Interviewer: The target is a response regulatory domain-containing protein from Acidobacteriota.

Target sequence: MPAEKRRILCAESNKDVGDLIALMLERKGYAVESVQTVADCLKLATTERFDLYILNDTYIDGDSLELCMQLRSIDPATPVLLFSLESSGPARQRPLQAGVQIYKSKTSDFVSLVQTIDQLLQS

Starting minibinder: QLSKEKLKEAVEKAIKLAEKKIEDKEDLKKIKKILIRAAQDAAEVNPEALIKLLEKLIDFLESDDVTIDDFFDNEEIMSTLAAIVLILEEAKKQ

In silico complex, binder last:
Amino acid sequence: MPAEKRRILCAESNKDVGDLIALMLERKGYAVESVQTVADCLKLATTERFDLYILNDTYIDGDSLELCMQLRSIDPATPVLLFSLESSGPARQRPLQAGVQIYKSKTSDFVSLVQTIDQLLQS
Amino acid sequence: QLSKEKLKEAVEKAIKLAEKKIEDKEDLKKIKKILIRAAQDAAEVNPEALIKLLEKLIDFLESDDVTIDDFFDNEEIMSTLAAIVLILEEAKKQ
């Protein structure tokens, strides 16, 4: 029986960033769906199944912490990774308290993102 | 002015080299889009930083060591692309 690809929902408000993330992950065998808004993310999360959510800091229609809380309500088992331009230590505390499992910095962790996701989803 | 002209030349060279090295048409399309957007959207914000990143990307693309599978698995190449994309992200915010 062939292995099903792991599916990742990437809610990234910047399409160029989202396209690069999808390029990196698709080459490693992941299926990536990209959306740019809170509303589109929630629409897919309620109708489809994913193995990981990748969020960024803000969207035109909301922020990532509220989106994370809504995703946790709909799908409490699927991990949430926040991929943020903010890199300071105090900035990490609120996302983790809101239920984000993994916080990664776009400025320091962009290329290591794939290894982090591999480690997260291989268990 | 002069920095913008150098940026345009660097973008054109990078696209030409990417077309020769990258066989997957969807990957090539995404890379070309990023490079064209760099010339259009970020030239006013930080053209010298973009020129340096593009020159680094051009050096990688001219290397005989770069293959299709090695290009996107190469940490230095992906770091360079990520830096370009992050400059584009900052340009859109202000």

Designer: All structures and outcomes here come from computation, not experiment.

Interviewer: The first mutant changes the binder's R to Q at position 37, in helix 2, where arginine forms a salt bridge with target D16. What's the predicted effect on binding?

Designer: Negative. The complex no longer models reliably, probably because neutral glutamine cannot pair charges with D16. The starting design remains the baseline.

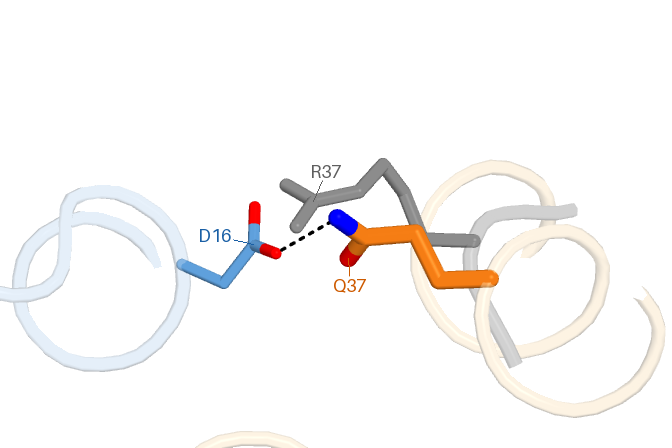
R to Q at position 37 near target D16, with the old side chain gray, the new one orange and target residues blue. The close-ups each come from a single predicted structure, whose polar contacts are dashed; the text follows the consensus of the predictions, so the two can differ.

Interviewer: In helix 4, L86 rests against target K106 and F110. E89 bridges to target K106, touches N14 and V17, and sits near the like-charged E12. Could L to V at position 86 with E to Q at position 89 tighten the hold?

Designer: No, the predicted hold stays similar, so the baseline stands. V86 keeps the same partners, and Q89 hydrogen-bonds to target E12 and K106. Relieving repulsion may offset losing the salt bridge.

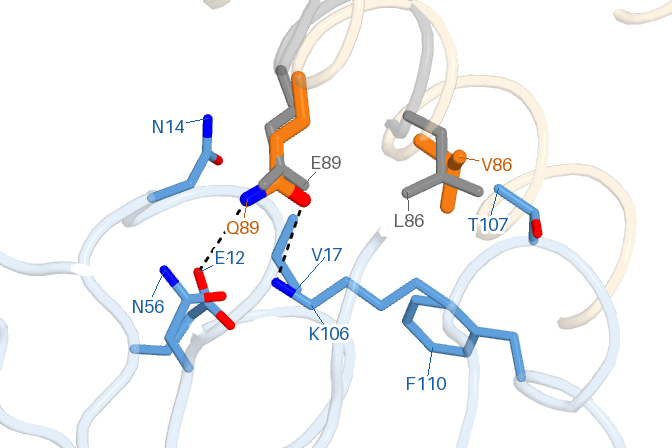
L to V at position 86 and E to Q at position 89, with target E12, N14, V17, K106 and F110.

Interviewer: K30 in helix 2 pairs with target E26, and S79 in helix 4 grazes target V111. What do you expect from K to R at position 30 with S to R at position 79?

Designer: Probably improved binding, and this becomes the baseline. R30 keeps the salt bridge, while R79 lies against target V111, though binder M78 loses target L20. Arginine's longer reach may help, but neither substitution can be credited alone.

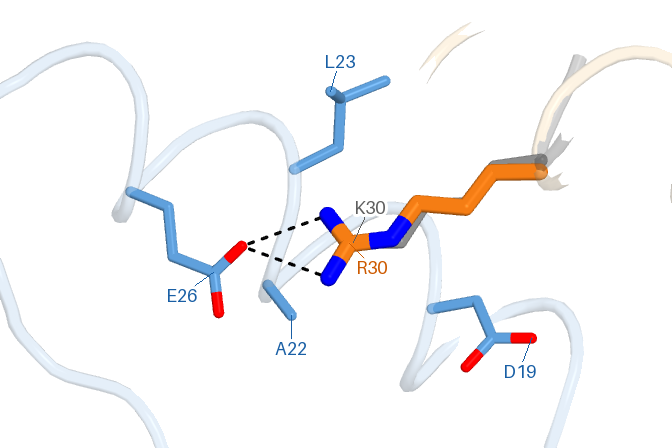
K to R at position 30, with target D19, A22, L23 and E26.

Interviewer: Binder V85, in helix 4, nestles against target D16, V17 and L20. Predict the outcome of V to F at position 85 with L to V at position 86.

Designer: Complex formation is predicted to be disfavoured, with no dependable arrangement, so both are dropped. V86 was tolerated earlier, which suggests the phenylalanine ring crowds the target helix.

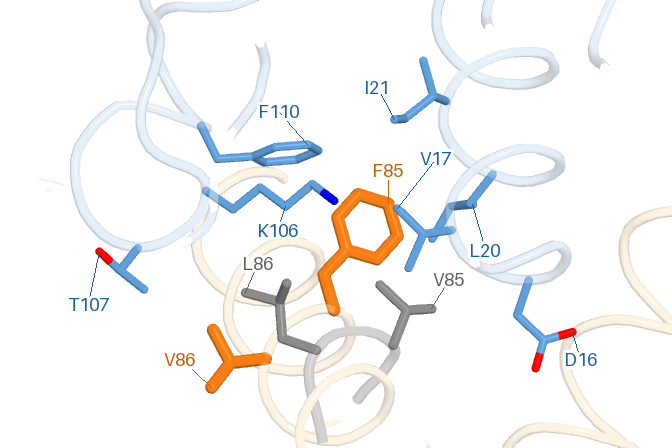
V to F at position 85 and L to V at position 86, with target D16, V17, L20, K106 and F110.

Interviewer: L81 in helix 4 touches target L20. I'm worried L to V at position 81, plus L to V at position 86, might wreck binding. Should I be?

Designer: No, the prediction leaves binding about the same, and the baseline stays. V81 touches target L20 and F110, while V86 only brushes T107. Binder I31 and I34 gain contacts as V85 loses some, so the shifts may cancel.

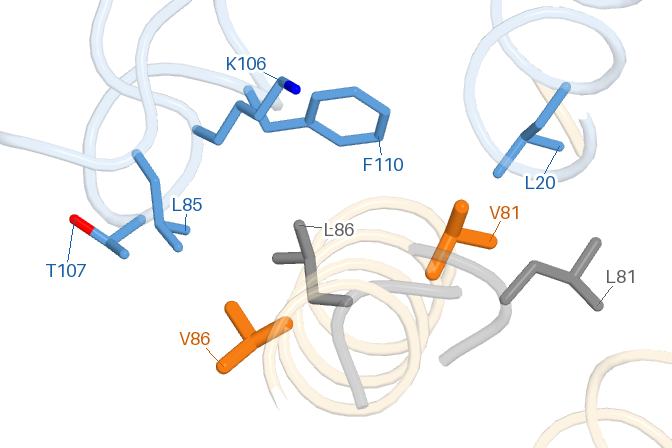
L to V at positions 81 and 86, with target L20, K106, T107 and F110.

Interviewer: E75 in helix 4 leans on target V111. What's the predicted effect of E to D at position 75?

Designer: Neutral. The shorter acid still reaches V111, so length seems to matter little here. It isn't kept.

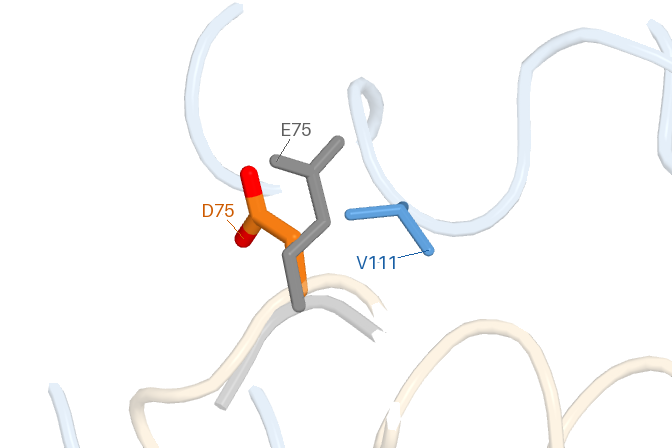
E to D at position 75, with target V111.

Interviewer: The binder's loop residue F72 lies against target L23 and R27, and R37 still pairs with target D16. Could R to V at position 37 with F to R at position 72 give a tighter hold?

Designer: No, a far looser predicted hold, with no trustworthy placement. Both are discarded. Valine cannot form the salt bridge, and R72 would bring positive charge beside target R27; either could contribute.

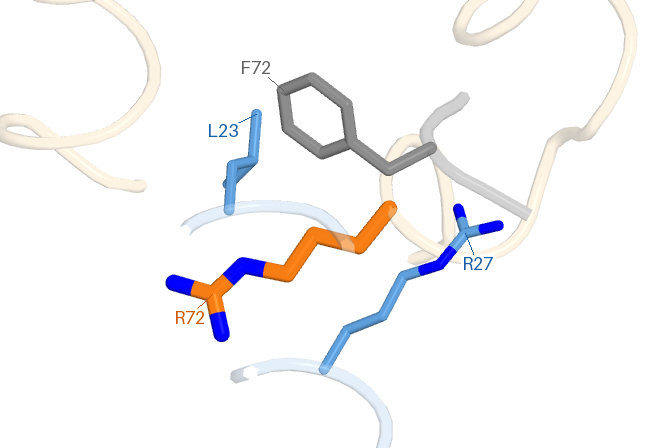
F to R at position 72, with target L23 and R27.

Interviewer: Binder D69, in a loop, bridges to target R27, and L81 touches target L20. What's expected from D to E at position 69 with L to A at position 81?

Designer: Probably diminished binding, so the baseline holds. The binder's position becomes uncertain. Alanine may be too small to cover L20, although the longer acid could share the blame.

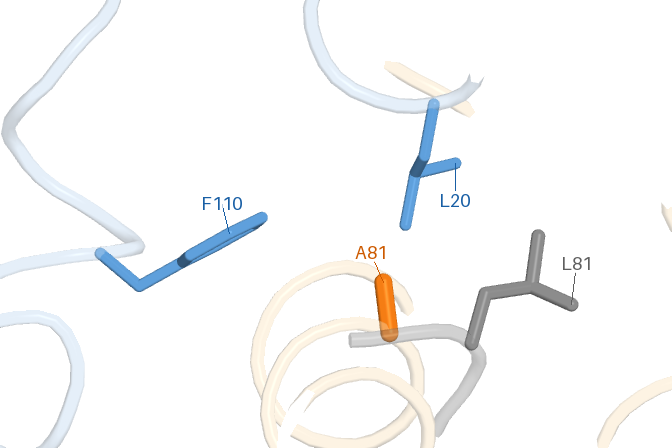
L to A at position 81, with target L20 and F110.

Interviewer: Binder D27, in helix 2, forms a salt bridge with target R27. Predict the outcome of D to E at position 27.

Designer: Complex formation is predicted to be strongly favoured, giving a new baseline. E27 keeps the bridge and also lies along the arginine, and binder I31 gains target L23. The extra methylene probably allows a closer fit, even though binder D69 loses its bridge and L81 pulls away from target L20.

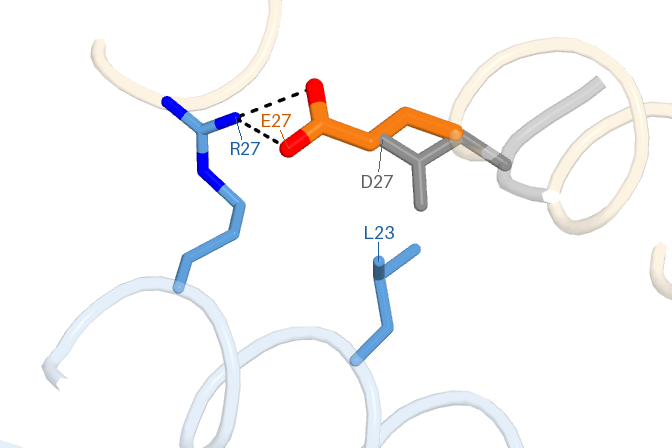
D to E at position 27, with target L23 and R27.

Interviewer: R37 now bridges to target D16 and D19 and touches K15, while neighbouring A38 skims D16. Should I worry about R to Q at position 37 with A to S at position 38?

Designer: Yes, binding is predicted to worsen greatly, and no clear binding mode emerges. Losing the charge that serves both aspartates is the likely cause, with serine's part unknown. Neither is kept.

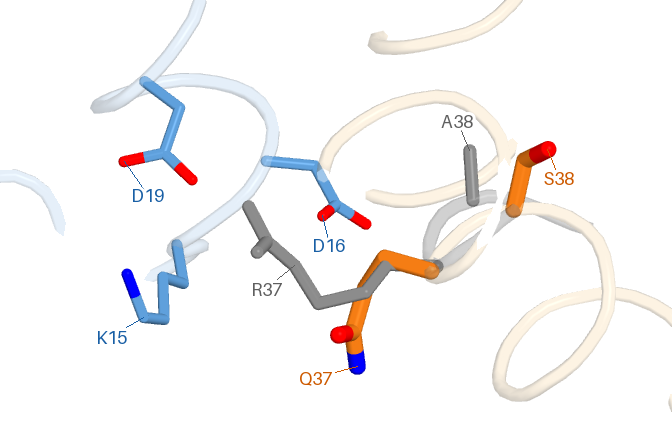
R to Q at position 37 and A to S at position 38, with target K15, D16 and D19.

Interviewer: The binder's loop residue D70 now pairs with target R27, and L81 only just reaches target L20. What's predicted for D to T at position 70 with L to I at position 81?

Designer: Positive, and both join the baseline. T70 has no lasting target contact, but I81 settles against L20. Binder A38 and E75 gain contacts, while V85 and E89 lose some. Better hydrophobic packing may outweigh the lost bridge, though the substitutions aren't separated.

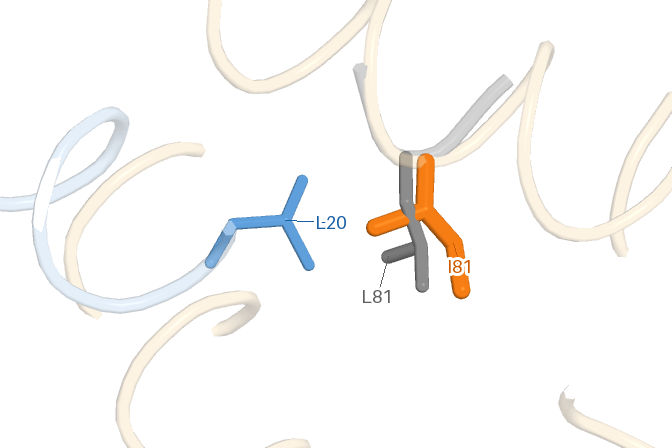
L to I at position 81, with target L20.

Interviewer: I31 in helix 2 rests on target L23. Could I to L at position 31 tighten the hold?

Designer: No, the modelled hold is similar, so isoleucine stays. L31 makes only glancing contact with L23, but binder E27 now touches it, perhaps compensating.

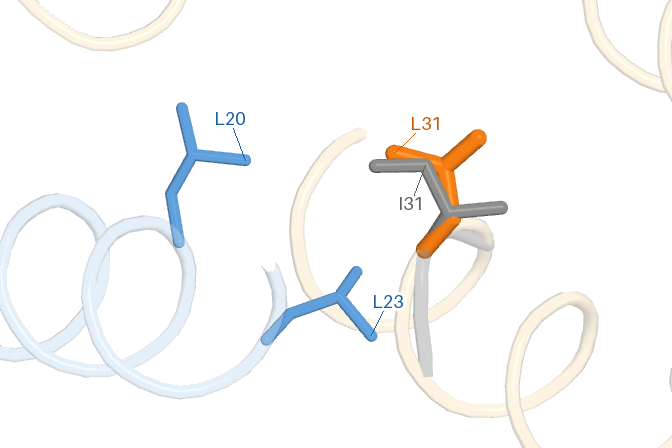
I to L at position 31, with target L20 and L23.

Interviewer: Next come R to Q at position 37, the partner of target D16 and D19, and N to D at position 46, a loop residue with no stable target contact. What's the expected outcome?

Designer: Probably much diminished binding, leaving the baseline unchanged. Q37 hardly reaches D16, and D46 remains unengaged. Binder I34 also loses target D19 and L20. New bridges from binder D69 and D73 to target R27 apparently cannot compensate.

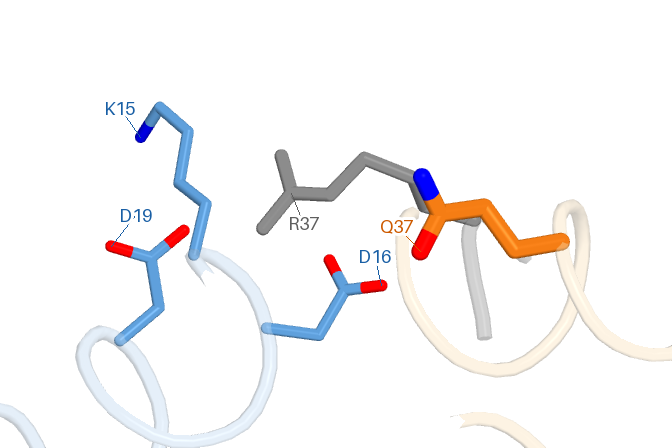
R to Q at position 37, with target K15, D16 and D19.

Interviewer: Predict the outcome of F to W at position 72, where the ring meets target L23 and R27.

Designer: Complex formation is predicted to be strongly disfavoured, so phenylalanine stays. W72 touches the same residues, and contacts elsewhere are both gained and lost, so they don't readily explain the drop. The larger ring may nudge the binder out of place.

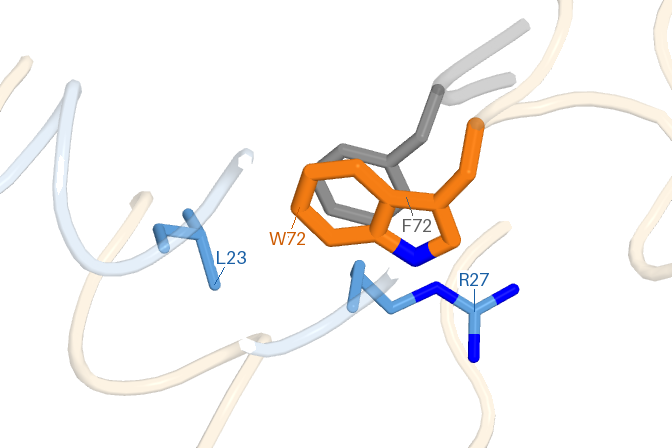
F to W at position 72, with target L23 and R27.

Interviewer: Now take R to Q at position 37 alone, with arginine bridging target D16 and D19 in this baseline. Should I be worried?

Designer: Yes, predicted binding is far worse, so arginine stays. Q37 only grazes D16, and binder I34 and A38 lose their packing. This substitution suffices for a large loss, suggesting that the salt bridges also hold helix 2 against the target.

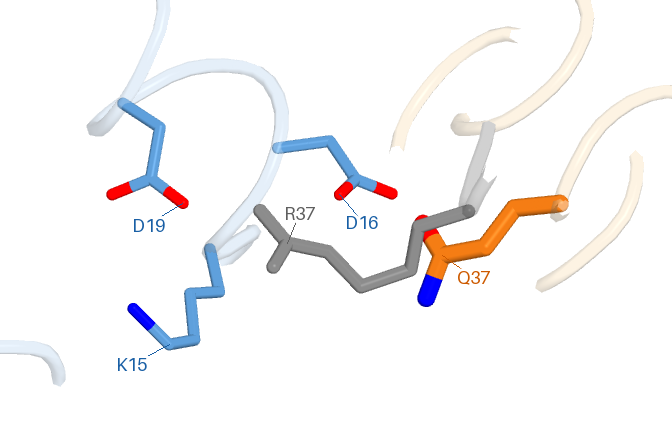
R to Q at position 37, with target K15, D16 and D19.

Interviewer: E9 in helix 1 has no persistent target contact. What's the predicted effect of E to K at position 9?

Designer: Neutral. K9 doesn't engage the target either, which probably explains why reversing the charge matters little. It isn't carried forward.

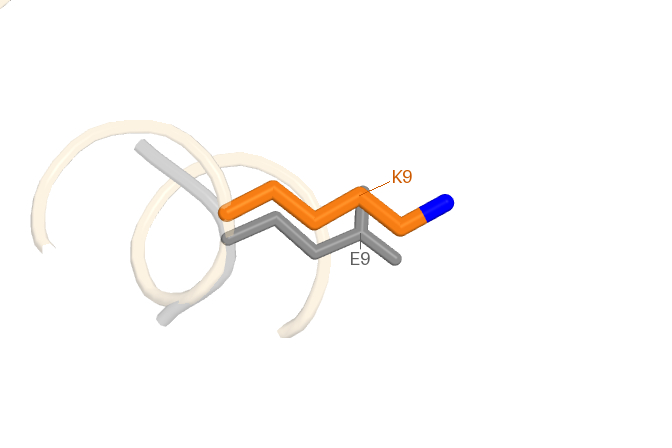
E to K at position 9, with no target residue close enough to draw.

Interviewer: Which design comes out best?

Designer: The one carrying E27, R30, T70, R79 and I81. It has a confidently modelled interface and is predicted to bind far better than the start.

Final sequence: QLSKEKLKEAVEKAIKLAEKKIEDKEELKRIKKILIRAAQDAAEVNPEALIKLLEKLIDFLESDDVTIDTFFDNEEIMRTIAAIVLILEEAKKQ

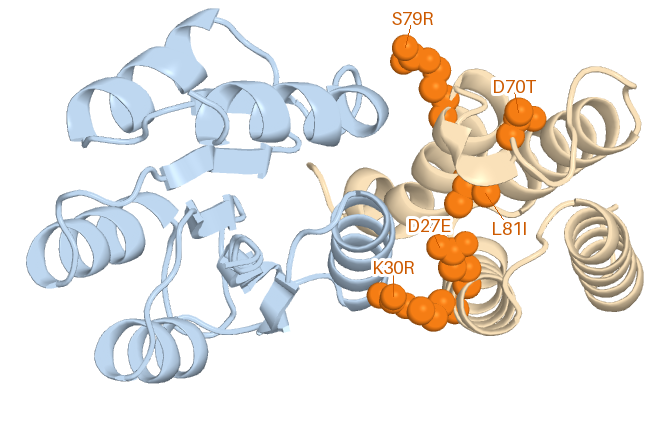
The final complex, with the target pale blue, the binder pale orange and side chains differing from the start as orange spheres.

Interviewer: What does this target want from a binder?

Designer: The predictions favour complementary charges on helix 2: arginine at 37 for target D16 and D19, glutamate rather than aspartate at 27 for target R27, and a basic residue at 30 for target E26. In the loop, they favour phenylalanine at 72 against target L23 and R27.

On helix 4, they favour medium-sized hydrophobic side chains: isoleucine at 81 on target L20, valine at 85 on target V17, and leucine or valine at 86 near target K106 and F110. Positions 31, 75 and 89 appear to accept conservative changes.

They argue against removing R37's charge or enlarging F72 to tryptophan. Phenylalanine at 85, alanine at 81 and arginine at 72 also look unfavourable, though each appears only alongside another substitution.